Fitting a nanobody to an acyl carrier protein

The target was an acyl carrier protein from the PVC group of bacteria. The site sets acidic side chains among exposed hydrophobic ones, across helices and loops, so a binder has to cover greasy surface without stranding the charges beside it. All structures here were computed, and every change in binding was a prediction, not a measurement.

Target sequence: MATSEEVFEKVQETLVDALGVDDDEVTREATLIGDLGAESIDFLDIIFRLEKNFDIKIPRGELFPENLAAADSGFVEDGVVTDKGIAELRARMPHADVDSFADDPKVENIQELFTVDMICKFLESKVNG

Starting nanobody: QVQLQESGGGLVQAGGSLRLSCAASGSIDVISTMGWYRQAPGKQRELVAHSDRFGLTKYADSVKGRFTISRDNAKNTVYLQMNSLKPEDTAVYYCNAESYSRERGKQDYWGQGTQVTVSS

Structure prediction before any mutation:
Amino acid sequence: MATSEEVFEKVQETLVDALGVDDDEVTREATLIGDLGAESIDFLDIIFRLEKNFDIKIPRGELFPENLAAADSGFVEDGVVTDKGIAELRARMPHADVDSFADDPKVENIQELFTVDMICKFLESKVNG
Amino acid sequence: QVQLQESGGGLVQAGGSLRLSCAASGSIDVISTMGWYRQAPGKQRELVAHSDRFGLTKYADSVKGRFTISRDNAKNTVYLQMNSLKPEDTAVYYCNAESYSRERGKQDYWGQGTQVTVSS
């Protein structure tokens, strides 16, 4: 069983290596894009590094779901995530703080769901389940 | 190894609309971002719009509110709806895709380009 602190330390190390950030920038509350400067392609590199560092497999779309804002899904209307979209986010991202996002569900704020804490919680579930 | 095929370009009068499509095929690794760039004669290629796998989009300021990007990940296809076209939008429009693999890292793919001409 990996402790929460052990998971965080490995995640922190992974993000330092993948993104070139300082370790004190990697807090649980930090967003990958807004705070740590991750670009969309970096998410794939992060996944592969996490697989290596935790000796696990992360199937496509499990950590970072695809098509969250698909145009013809009914999930987004006029730049706002619909109630149907919120329900889908909760289902696909059980470790993200969707409740806070839902208070102002602008589609551009979806990136705020990708936090260090969300990654840590996903990995705790994956390695301890 | 990825081939990008654009369609939908052409000649249109100012105020008109066009829809561009770009389909990716071939040996498809994980495609992270698909989007559109444009290049007018004598100018550098510039971003028009892109969409990542999450559906998050980015637009050039000059096209915000007029152009809409959308993406169908099941078909590896990206679309650009261009409304309220202006002569300044005249350019060759290029489809772009970024992919990633463990073996090769980041890889960029570009289409051949499709001409959009907006007459006054």

Numbering runs sequentially along each chain, not by an antibody scheme. Every swap was made in the nanobody, and the starting sequence was the first working design.

1. With R53M in CDR2 and Y100F in CDR3, engagement with the target likely intensified. Binder R53 had formed a salt bridge with target E66 but sat near the like charge of target R60. Methionine gave up both, packed on target L44 and E66, and kept the backbone hydrogen bond to N67. Binder F100 lost tyrosine's hydrogen bond to target D45 and its contact with I41, but still lay against L44, D45 and F48. Relief of repulsion may have helped, though neither swap was tested alone. The pair became the working design.

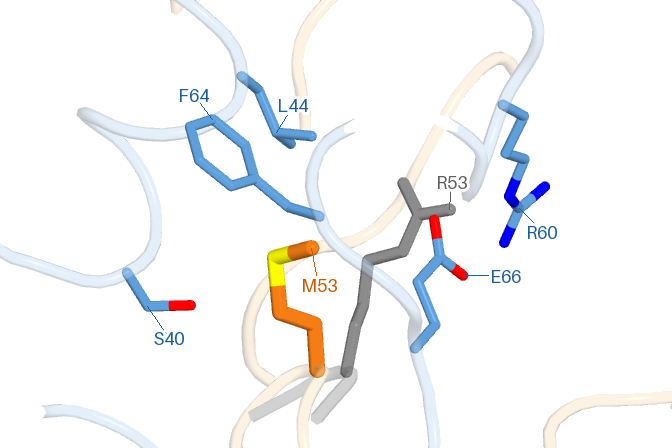
R53M near target L44, R60 and E66, with the old side chain gray, the new one orange and target residues blue. Dashes in these pictures mark polar contacts in a single prediction; the text goes by what most predictions agree on, which may be fewer bonds.

2. Combining D52E in CDR2 with K106R in CDR3 was predicted to underperform the working design. Binder D52 had only grazed target S40, while binder K106 had packed on target I41 and D45 and paired with D42. Both swaps preserved charge but added bulk. The candidate could not be placed reliably on the target, which left the cause unclear, and it was dropped.

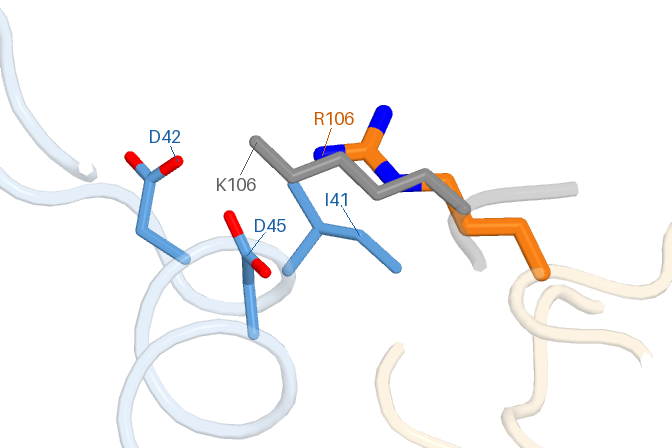
K106R with target I41, D42 and D45.

3. With S32N in CDR1 and F54Y in CDR2, predicted affinity decreased. Binder S32 had rested against target I41 and L44, and binder F54 against target F43 and F114. Either swap could have pushed extra polar bulk into hydrophobic surroundings, but no trustworthy structure emerged to show it. Neither was kept.

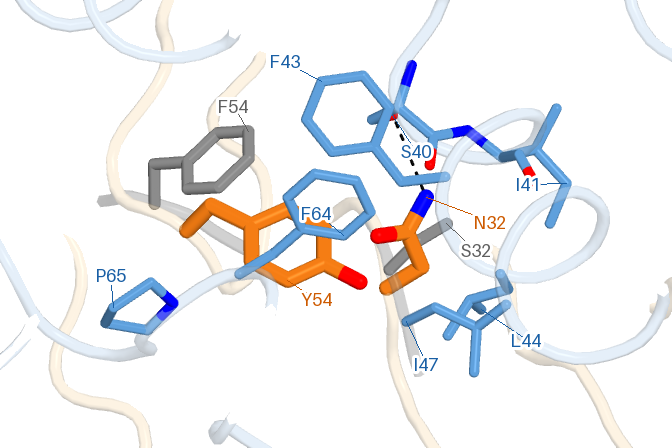
F54Y and S32N among target I41, F43, L44 and F64.

4. The model suggested that F100S left the interface about as strong as before. Serine still touched target L44 and F48, losing only D45. The ring was apparently dispensable in this setting, but with nothing gained, the working design kept phenylalanine.

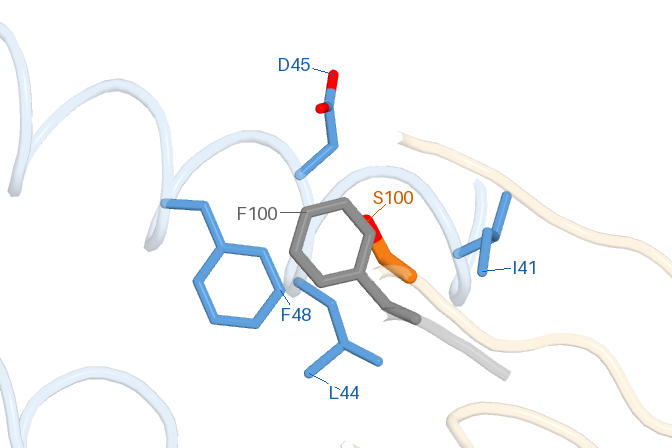
F100S with target L44, D45 and F48.

5. The predicted outcome of L56N, in CDR2, was no real change in binding. Leucine had packed on target A69 and V107, whereas asparagine merely brushed Q111. Elsewhere, binder D52 and F100 picked up target S40 and I41, and binder K106 lost target D45. Either these shifts compensated or leucine had contributed little. Leucine stayed.

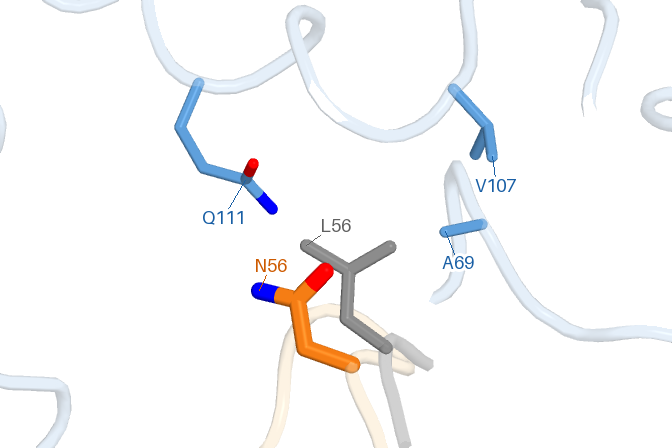
L56N with target A69, V107 and Q111.

6. With S32G and F100P, engagement likely faded, and the modelled complex was too uncertain to read. The swaps removed side chains that had lain on target I41, L44, D45 and F48. Since serine had been tolerated at binder position 100, the backbone was a plausible culprit: glycine loosens a loop and proline constrains it. The pair was discarded.

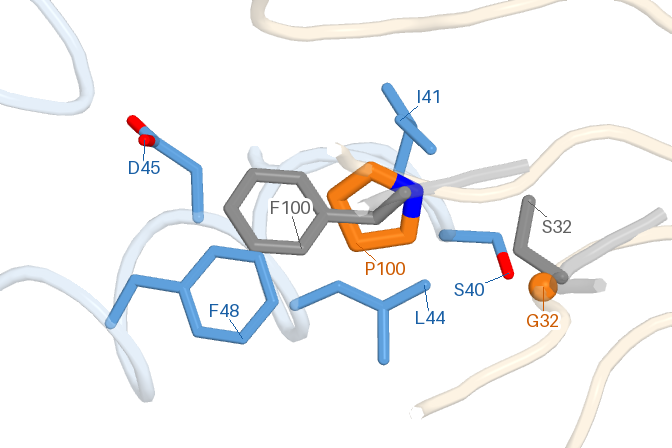
F100P and S32G with target I41, L44, D45 and F48.

7. F54I was predicted to perform like the working design. Isoleucine lost target F43 but kept F114 and the backbone hydrogen bonds to L68 and A69, adding another to N67. This suggested that main-chain pairing and a hydrophobic side chain mattered more here than aromaticity. The swap was not adopted.

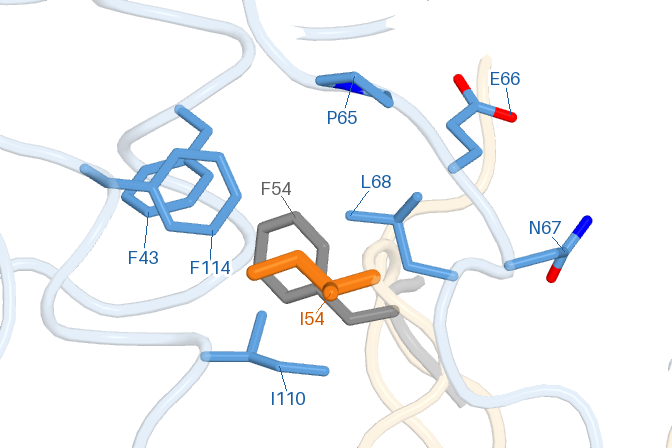
F54I with target F43, N67, L68 and F114.

8. With S32R and the CDR3 swap R102G, predicted affinity fell sharply. The first put a long, charged side chain where serine had fitted against target I41 and L44. The second removed an arginine that had packed on target F48 and formed a salt bridge with E51. Both were plausible liabilities, but without a dependable structure they could not be separated. The working design stood.

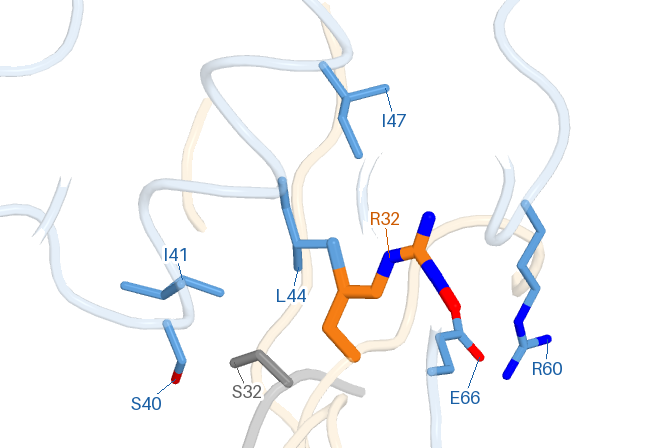
S32R with target S40, I41, L44 and R60.

9. According to the model, S32A strengthened the interface. Where serine had touched target I41 and L44, alanine packed on S40 and I41, with a backbone hydrogen bond to S40. Binder F54 also gained contact with target P65. A methyl group probably suited this close, partly hydrophobic spot better than a hydroxyl, which is costly to strip of water. Alanine was carried forward.

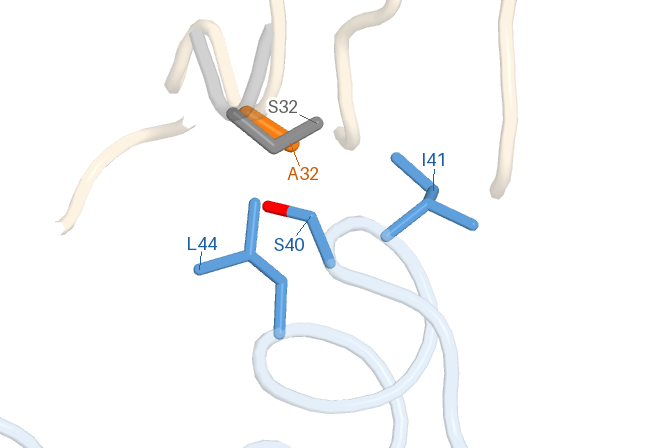
S32A with target S40, I41 and L44.

10. The predicted outcome of A32M with L56H was a large loss of binding. Alanine had sat against target S40 and I41, and leucine against A69 and V107. No credible binding arrangement was found. Because binder position 56 had already accepted polar asparagine, crowding by methionine was the more natural suspect, though histidine could not be cleared. Both were dropped.

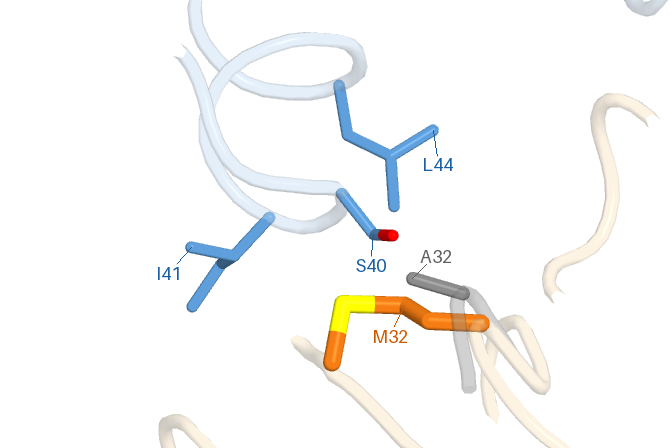
A32M with target S40, I41 and L44.

11. With E98R and S99A, both in CDR3, engagement likely grew. Both original residues had only skimmed target I41, and alanine did the same. Arginine, however, formed a salt bridge with target E39, and binder D52 gained a hydrogen bond to target S40. Reversing a negative charge beside an acidic surface was the likelier explanation, although it was not isolated. Both swaps entered the working design.

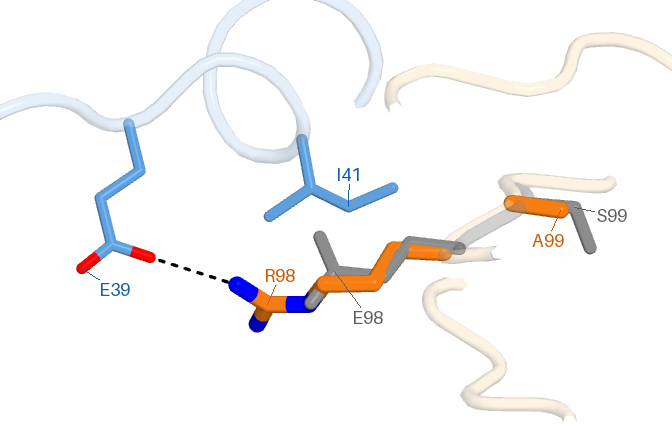
E98R and S99A with target E39 and I41.

12. R102L was predicted to fall short of the working design. Leucine preserved the packing on target F48 but lost the salt bridge to E51. This single swap argued that arginine's charge was useful in addition to its aliphatic stem, and arginine was retained.

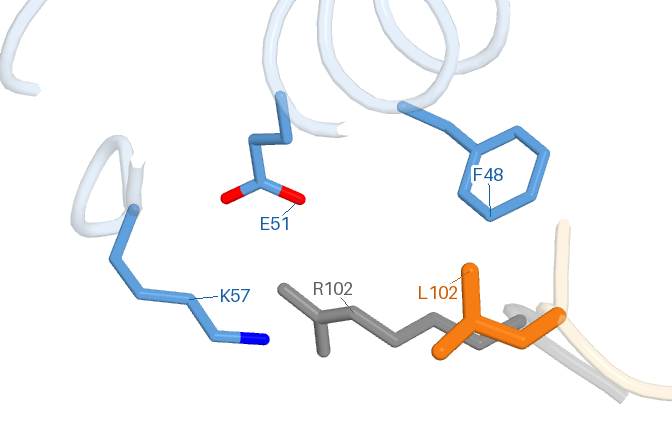
R102L with target F48 and E51.

13. With A32V and L56Y, predicted affinity declined. Valine added target L44 to alanine's contacts, while tyrosine kept A69 but lost leucine's V107 and Q111. Binder F54 also shifted toward target S40, losing F64, F114 and its backbone hydrogen bond to A69. Extra bulk at either position may have unseated CDR2, and the candidate was set aside.

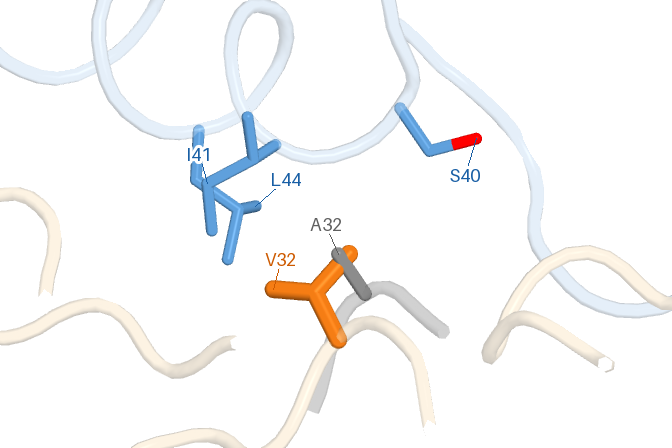
A32V with target S40, I41 and L44.

14. The model indicated that L56F, together with D108N in CDR3, strengthened the interface. Phenylalanine kept leucine's contacts with target A69, V107 and Q111 and also reached I110, while binder D52 packed on target S40. Binder residue 108 made no lasting contact in either form. The ring plausibly covered the hydrophobic patch better, but removing a negative charge could also have helped at a distance. Both were carried forward.

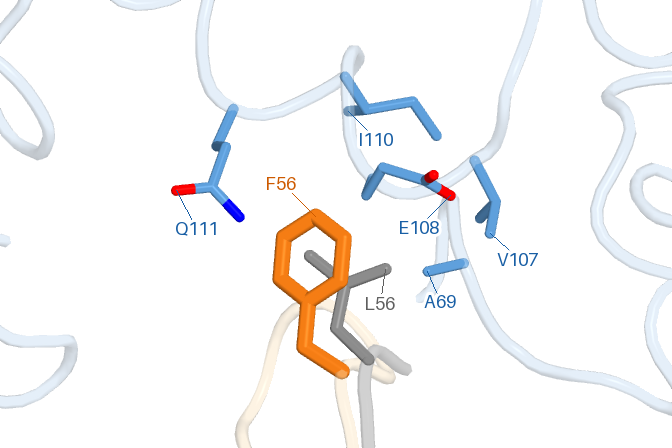
L56F with target A69, V107, I110 and Q111.

15. The predicted outcome of F56I with F100Y was a steep loss of binding. Isoleucine scarcely reached target A69 and V107 and gave up I110 and Q111, and binder D52 lost its packing on target S40. Tyrosine kept phenylalanine's contacts and restored the hydrogen bond to target D45. The contacts pointed toward binder position 56, though a cost from tyrosine could not be excluded. Neither swap was kept.

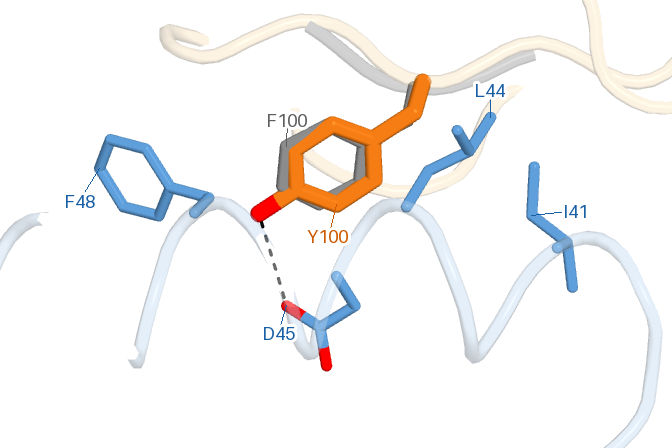
F100Y with target L44, D45 and F48.

16. With G55N in CDR2, engagement likely weakened. Glycine had lain lightly against target N67, A69 and A70, and asparagine packed on the latter two. The contacts did not explain the loss; perhaps the turn needed glycine's backbone freedom. Glycine stayed.

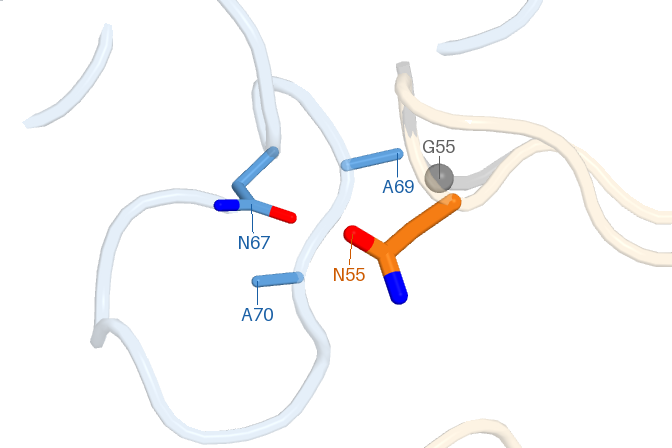
G55N with target N67, A69 and A70.

The best design was candidate 14, carrying S32A, R53M, L56F, E98R, S99A, Y100F and D108N. It was predicted to bind far better than the start, with a confidently modelled interface.

Final nanobody: QVQLQESGGGLVQAGGSLRLSCAASGSIDVIATMGWYRQAPGKQRELVAHSDMFGFTKYADSVKGRFTISRDNAKNTVYLQMNSLKPEDTAVYYCNARAFSRERGKQNYWGQGTQVTVSS

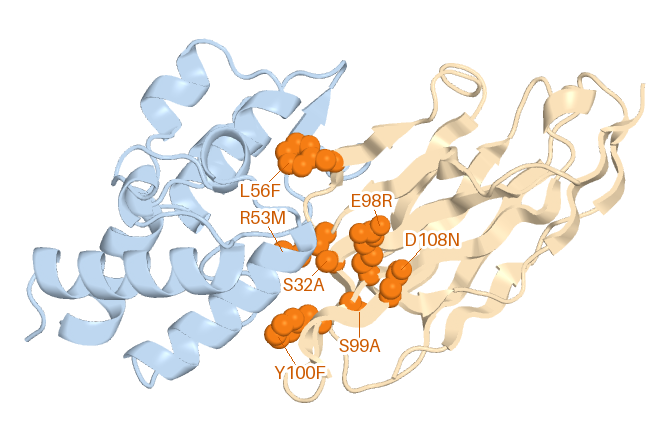
The final complex, with the target pale blue, the binder pale orange and side chains that differ from the start as orange spheres.

The predictions favored a binder whose CDR2 backbone paired with target N67, L68 and A69, with hydrophobic side chains alongside. Binder M53 lay on target L44, binder F54 on target F43, F64 and F114, and binder F56 on target A69, V107, I110 and Q111. Isoleucine served about equally at binder position 54, and glycine was preferred to asparagine at 55. Against target S40 and I41, alanine was favored at binder position 32. Every candidate with a residue larger than serine there did worse, though each carried a second swap. Binder position 100, over target L44 and F48, accepted phenylalanine or serine.

Around this core, the predictions favored positive charge facing the target's acids, with binder R102 at target E51 and binder K106 at target D42. Binder R98 may also have helped, although its bridge to target E39 was not among the final model's main contacts. The things to avoid were losing the charge at binder position 102 and, more tentatively, crowding position 32, placing a positive charge near target R60, or putting proline at binder position 100.